Designing a minibinder against a Propionibacteriales anti-anti-sigma factor

A surface that mixes exposed hydrocarbon with negative charge poses an awkward chemical problem: a binder must cover the greasy parts without stranding nearby carboxylates away from water. This site, on an anti-anti-sigma factor from Propionibacteriales, was such a surface, with leucines and an isoleucine lying among acidic residues on a helix and its neighbouring strand and loops. The binder was a helical protein of 90 residues.

Target sequence, possibly one domain of the protein: MRDVEVVDRGSHEIVVFLRGDIDDAMEHDLRAALREIALLEEINDLDRVVVDARDVTTMGRAGLCFLLNLERYGEGRFEVDLSALSRPALRALERSHWHHLPVEA

Starting binder: SIEEVAEEVREEVERESREIEAIEDEEEKDRAYRRLREKLREKYAEAERILEENPGDARLHRIFREILAFMKRGLGPYLERKAAERAARQ

Co-folded model of the target and the binder:
């Protein structure tokens, strides 16, 4: 299973769901999701983007790039909440030496 | 109604997209996209209020996603240009 879904929750918050094997086959879908987030920011002035990755079984390079691009886009715009990562996703982030993502307590 | 909002967004996007892309002057084109964006922000706020008042209504959620799809068609080129400008500054 490979899935990315952007859901508007109202109150200037959206949730991005990542599910299953987030690998390079999803590159186009992940780029489309980032474009949708950019659209929502342009028309709604977002406060927060929550990444719900509790159902991620594998996080590959494309998934890591998506998270990095989302964090960079969100600088000065909205908060990115990464507290809902699965253990495999968290391990992938740690291996990548991605130091600007918060470490889950 | 949210159906009326969706129809208004569709019509606005269909009418404006070809006209804006035909503009030769890039600065004028950018201004036209910003005007379209402001109209669409008003429609989005209206649709979001309807959805917030009826949060469990699956039909309204589907129509709201259609509204977002129309807005992506209308503003996609503008957003691509803004992303390229940001990348060039870094």

Every structure and effect described here was computed rather than measured. Each round made one mutation in the parent sequence, meaning the best design up to that point.

Round 1. R41E reversed a charge on the binder's second helix. R41 had formed a salt bridge with target D45, hydrogen-bonded to the backbone of E42 and packed against I43. With R41E in place, predicted binding fell, and no reliable complex emerged. Glutamate could not donate that hydrogen bond and would probably repel D45.

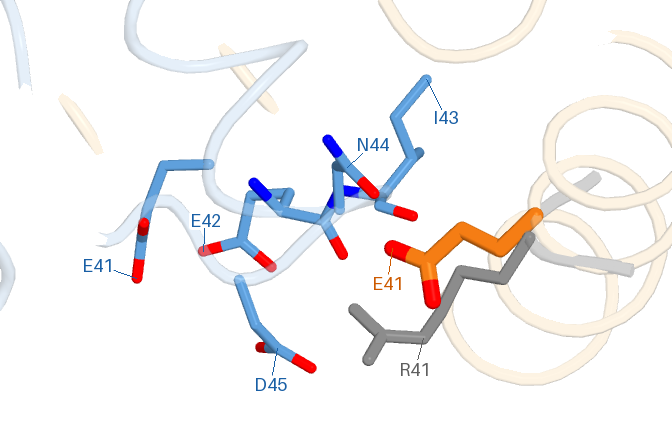
Mutation R41E overlaid on the parent's pose near target E42, I43 and D45, with the old side chain gray, the new one orange and target residues blue. Dashes in these pictures mark polar contacts in a single prediction; the text counts only contacts that most of the models share.

Round 2. L79Y put an aromatic ring on the third helix, where leucine had rested against target L39 and E42. For L79Y, the model expected binding to fall. It could not place the binder with confidence, perhaps because tyrosine was too bulky or its hydroxyl lacked a partner.

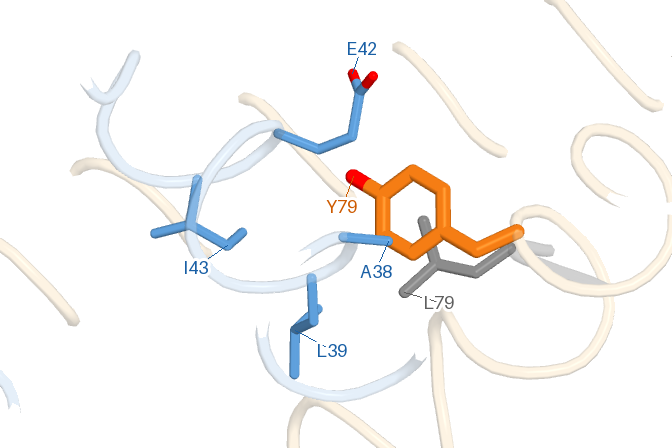
Mutation L79Y beside target A38, L39, E42 and I43.

Round 3. L79F replaced the same leucine, in contact with target L39 and E42, with a ring lacking the hydroxyl. With L79F, the binder appeared in the prediction to bind less tightly, and its position was again uncertain. This pointed to the ring's size or shape as the difficulty shared with tyrosine.

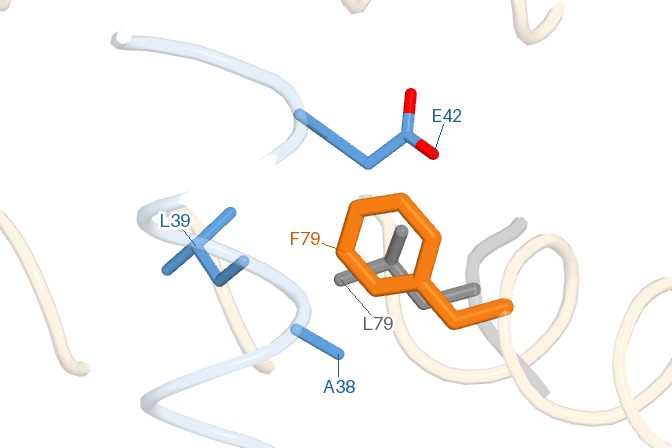
Mutation L79F beside target A38, L39 and E42.

Round 4. R41M substituted a long, neutral side chain for the arginine that touched target E42, I43 and D45. With this change, modelled binding dropped, leaving no dependable pose. Methionine could in principle still pack against I43, so the salt bridge and hydrogen bond were probably what it failed to replace.

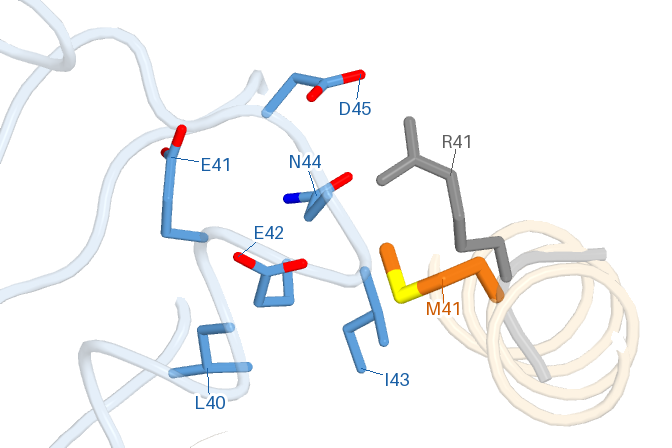
Mutation R41M overlaid on the parent's pose near target E42, I43 and D45.

Round 5. Y44H shortened an aromatic residue on the second helix. Y44 had hydrogen-bonded to target D8 while lying against L40, I43 and N44. The model expected Y44H to weaken binding and found no convincing arrangement of the chains. Histidine likely had too little reach for D8 and too little nonpolar surface for L40 and I43.

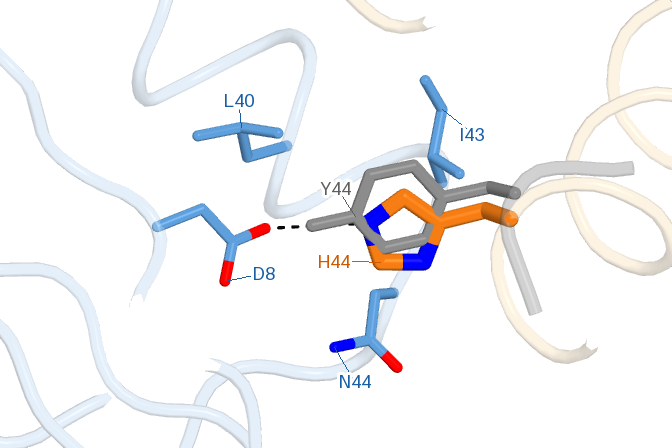
Mutation Y44H among target D8, L40, I43 and N44.

Round 6. R37P placed proline in the second helix, at an arginine that had packed against target E42 and formed a salt bridge with it. The mutant appeared to bind less tightly in the model, with no well-defined complex. Proline removed the charge and, having no backbone amide hydrogen, may also have disturbed the helix.

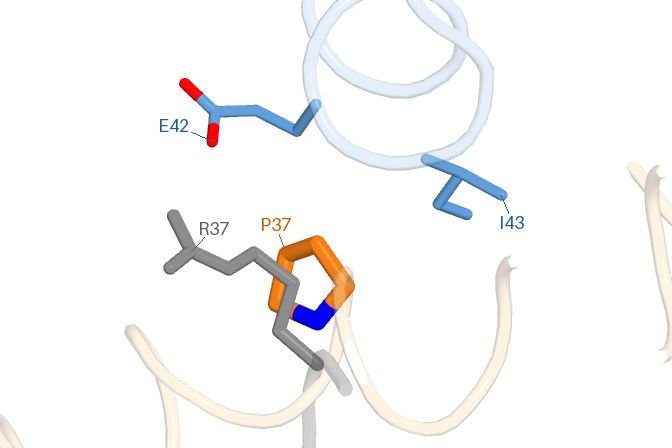
Mutation R37P near target E42 and I43.

Round 7. E48Y replaced a second-helix glutamate that had sat close to the like charge of target D8. With E48Y in place, predicted binding rose, and the mutant became the parent sequence. Y48 packed against target G10 and hydrogen-bonded to its backbone, although binder K72 lost its packing and salt bridge with target E36. Relief of repulsion and the new hold on the strand could both have contributed.

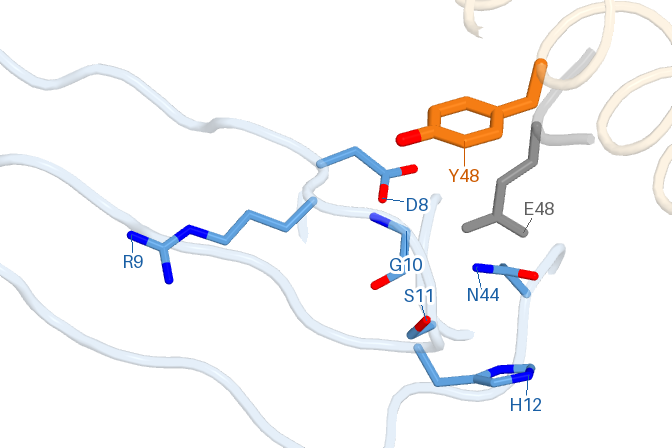
Mutation E48Y beside target D8, R9 and G10.

Round 8. L79Y was made again, now alongside Y48, at the leucine that still touched target L39 and E42. The model expected binding to fall sharply and gave no trustworthy pose. The gain at position 48 evidently did not compensate for a ring here.

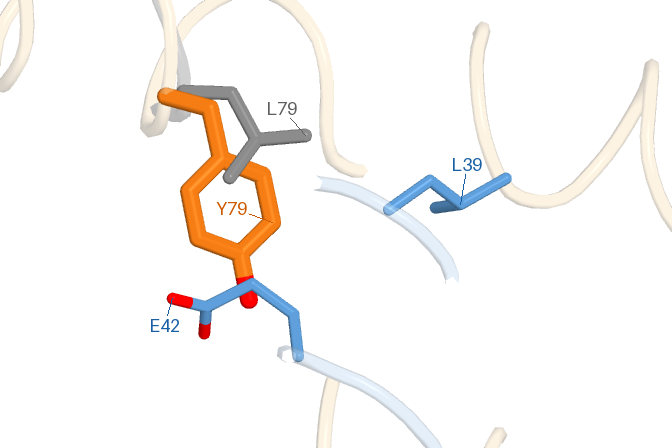
Mutation L79Y overlaid on the parent's pose near target L39 and E42.

Round 9. Y44T exchanged the tyrosine spanning target D8, L40, I43 and N44 for a small residue that also carried a hydroxyl. With Y44T, the binder appeared to bind far less tightly, and the prediction left its placement unresolved. A hydroxyl so near the backbone probably could not reach D8, and the ring's packing surface was gone.

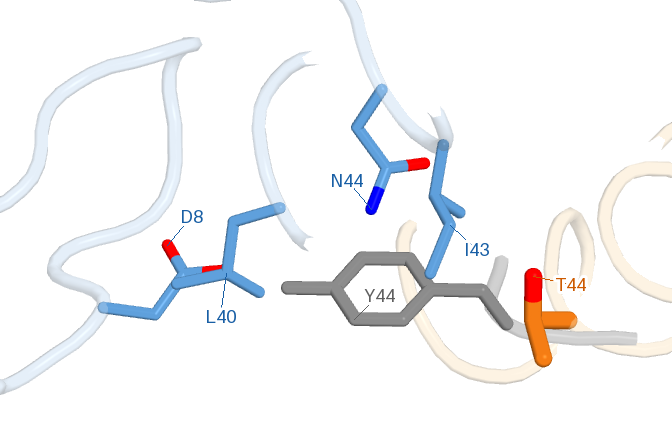
Mutation Y44T among target D8, L40, I43 and N44.

Round 10. R37K kept the positive charge of the arginine paired with target E42. With lysine there, computed binding fell, and the binder could not be docked reliably. Charge alone seemed insufficient. Arginine's flat guanidinium can make paired hydrogen bonds with a carboxylate, a geometry that lysine cannot copy.

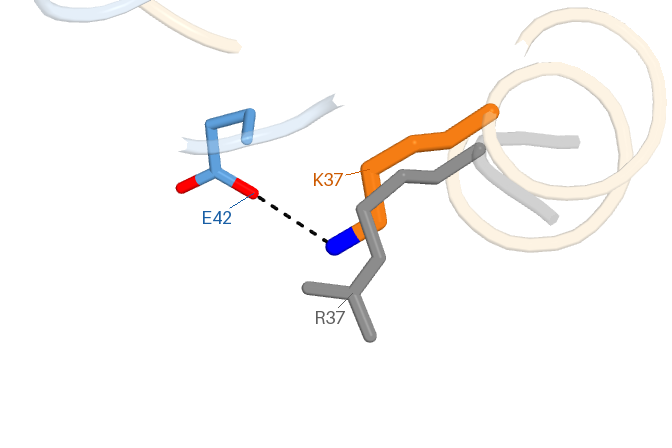
Mutation R37K opposite target E42.

Round 11. K72L removed a charge from the third helix, where lysine had been touching only target L39 since round 7. For K72L, the model expected binding to rise substantially, and the mutation joined Y48 in the parent sequence. L72 packed against both L39 and R35 of the target, while Y48 lost its packing on G10. Leucine probably covered this nonpolar patch better than a lysine left without its salt bridge, and it removed a positive charge near R35.

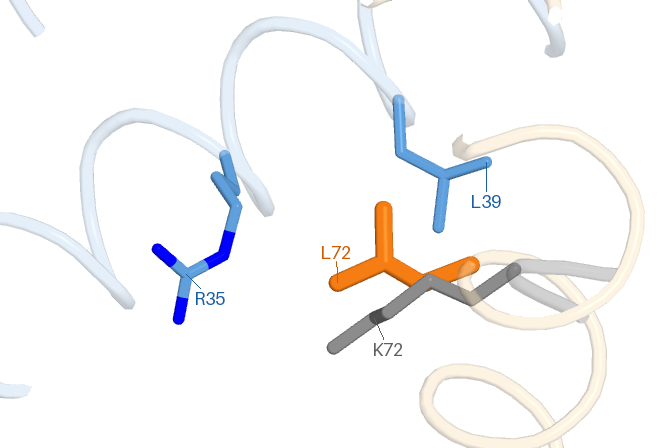
Mutation K72L beside target R35 and L39.

Round 12. Y78V trimmed a third-helix tyrosine that had only grazed target E42. With Y78V, the binder appeared to bind less tightly in the model. V78 made no lasting contact, and binder R41 shifted its backbone hydrogen bond from target E42 to I43. So small a lost contact hardly explained the result, though valine's poor helix propensity may have mattered.

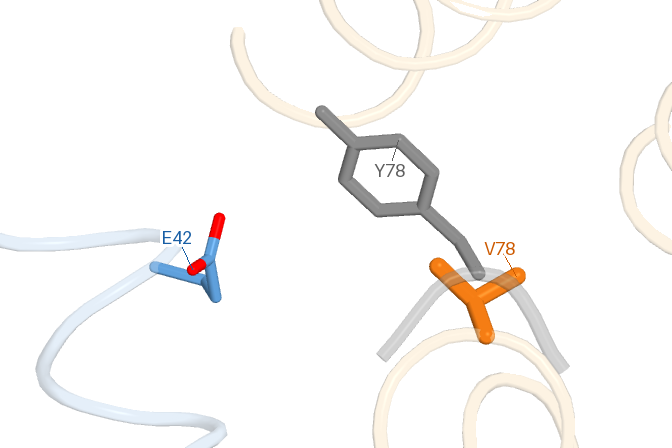
Mutation Y78V near target E42.

Round 13. L79W introduced the largest aromatic side chain at a leucine now nestled against target A38, L39 and E42. With L79W in place, predicted binding fell steeply, and no credible complex remained. Together with tyrosine and phenylalanine, this suggested a space too confined for rings.

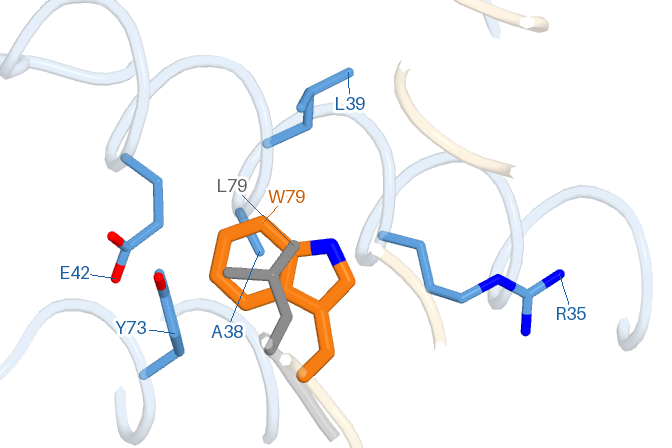
Mutation L79W among target R35, A38, L39, E42 and Y73.

Round 14. Y44L offered a purely aliphatic side chain in place of the tyrosine that bonded to target D8 and covered L40, I43 and N44. The model expected a large loss of binding and could not settle on a pose. Hydrophobicity alone was apparently not enough. Of the residues tried here, only tyrosine combined a broad ring with a distant hydroxyl.

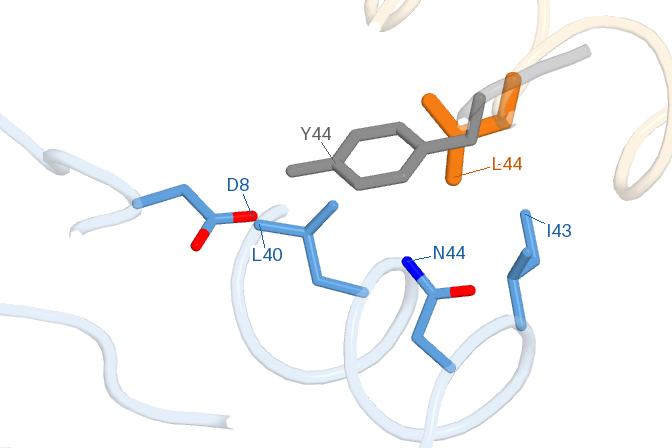
Mutation Y44L among target D8, L40, I43 and N44.

Round 15. L79I moved the branch point of the side chain facing target A38, L39 and E42 without changing its size. With L79I, the binder appeared to bind more tightly in the prediction, so I79 was carried forward with Y48 and L72. It touched the same residues as leucine had. The contacts therefore did not explain the gain, although a subtly better fit was plausible.

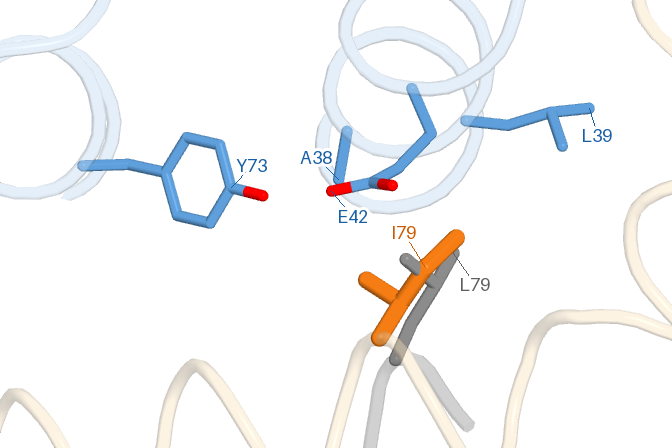
Mutation L79I among target A38, L39, E42 and Y73.

Round 16. R18E reversed a charge on the first helix, at a position with no regular contact with the target. With R18E in place, predicted binding stayed about level, and the parent sequence was kept. E18 made no contact either, and was presumably too distant for its charge to matter.

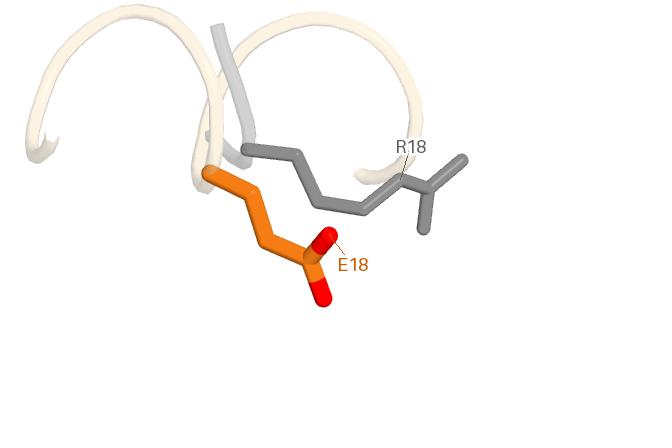
Mutation R18E, with no target residue close enough to be drawn.

Round 17. R37P was repeated in the current parent sequence, where R37 still paired with target E42. The model expected binding to fall sharply. P37 touched E42 but could form no salt bridge. Binder R41 lost its bridge to target D45 and moved its backbone hydrogen bond from E42 to I43. I79 also left E42, while binder Y78 and K82 came to rest against it. The spread of these changes suggested that R37 helped to position its neighbours, or that proline distorted the helix.

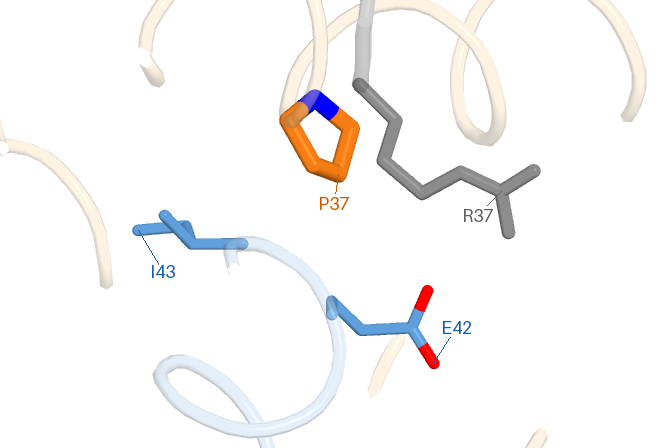
Mutation R37P near target E42 and I43.

Round 18. L68F enlarged a third-helix leucine that by now only brushed target E36, L39, L40 and I43. With L68F, the binder appeared in the model to bind less tightly. Yet F68 packed against E36, L39 and L40, and binder R86 gained a hydrogen bond to the backbone of target Y73. The added contacts did not account for the decline, though the ring may have crowded the interface.

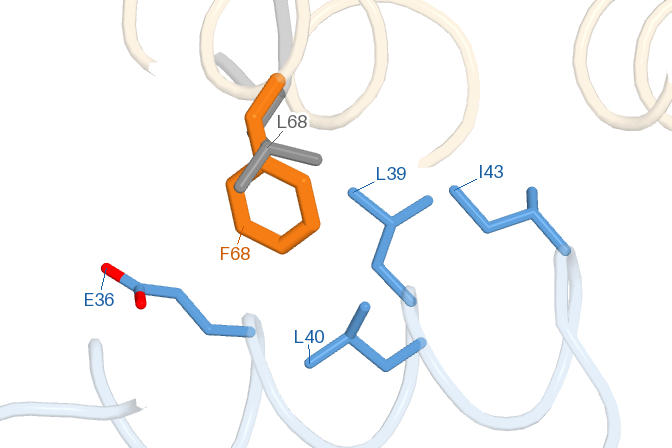
Mutation L68F among target E36, L39, L40 and I43.

Round 19. L68I swapped the same leucine, loosely touching target E36, L39, L40 and I43, for its isomer. With L68I in place, modelled binding held roughly steady, and the parent sequence stayed unchanged. I68 packed against E36. This position seemed to accept either shape, provided the side chain stayed leucine-sized.

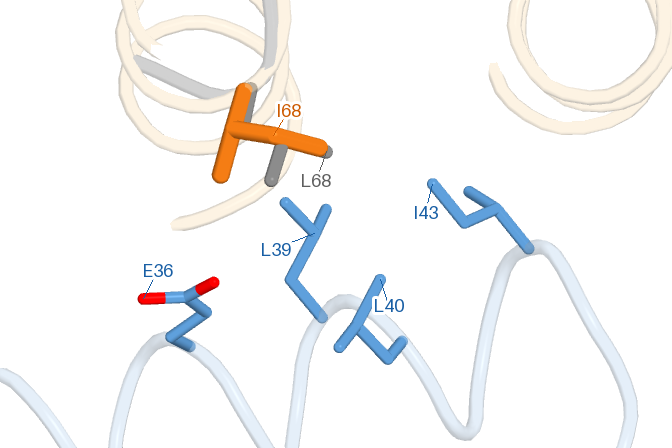
Mutation L68I among target E36, L39, L40 and I43.

The best design overall carried E48Y, K72L and L79I. It was predicted to bind far better than the starting binder, with a confidently modelled interface.

Final binder: SIEEVAEEVREEVERESREIEAIEDEEEKDRAYRRLREKLREKYAEAYRILEENPGDARLHRIFREILAFMLRGLGPYIERKAAERAARQ

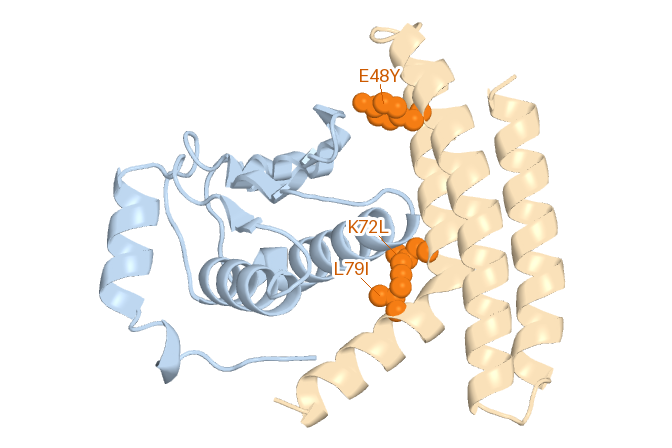
The whole final complex, with the target pale blue, the binder pale orange and the side chains changed by E48Y, K72L and L79I as orange spheres.

On the binder's second helix, the predictions favored long side chains with well-placed hydrogen-bond donors. Arginine at 37 paired with target E42, and arginine at 41 engaged D45 and the E42 backbone. Tyrosine at 44 reached target D8 while covering L40 and I43, and tyrosine at 48 bonded to the backbone of D8 and G10 in the final complex.

On the third helix, they favored medium-sized aliphatic residues around target L39, particularly leucine at 72 and isoleucine at 79, with either isomer acceptable at 68. Binder M71 and L75 also covered L39, while R65 and K82 formed salt bridges with target E36 and E42, but these positions were never varied.

The predictions argued against acidic residues facing target D8 or D45, lysine or proline at 37, a neutral methionine at 41, smaller residues at 44, valine at 78, and aromatic rings at 68 or 79. What they favored overall was a snug aliphatic cover for L39, bordered by arginines and tyrosines that met the target's carboxylates and exposed backbone.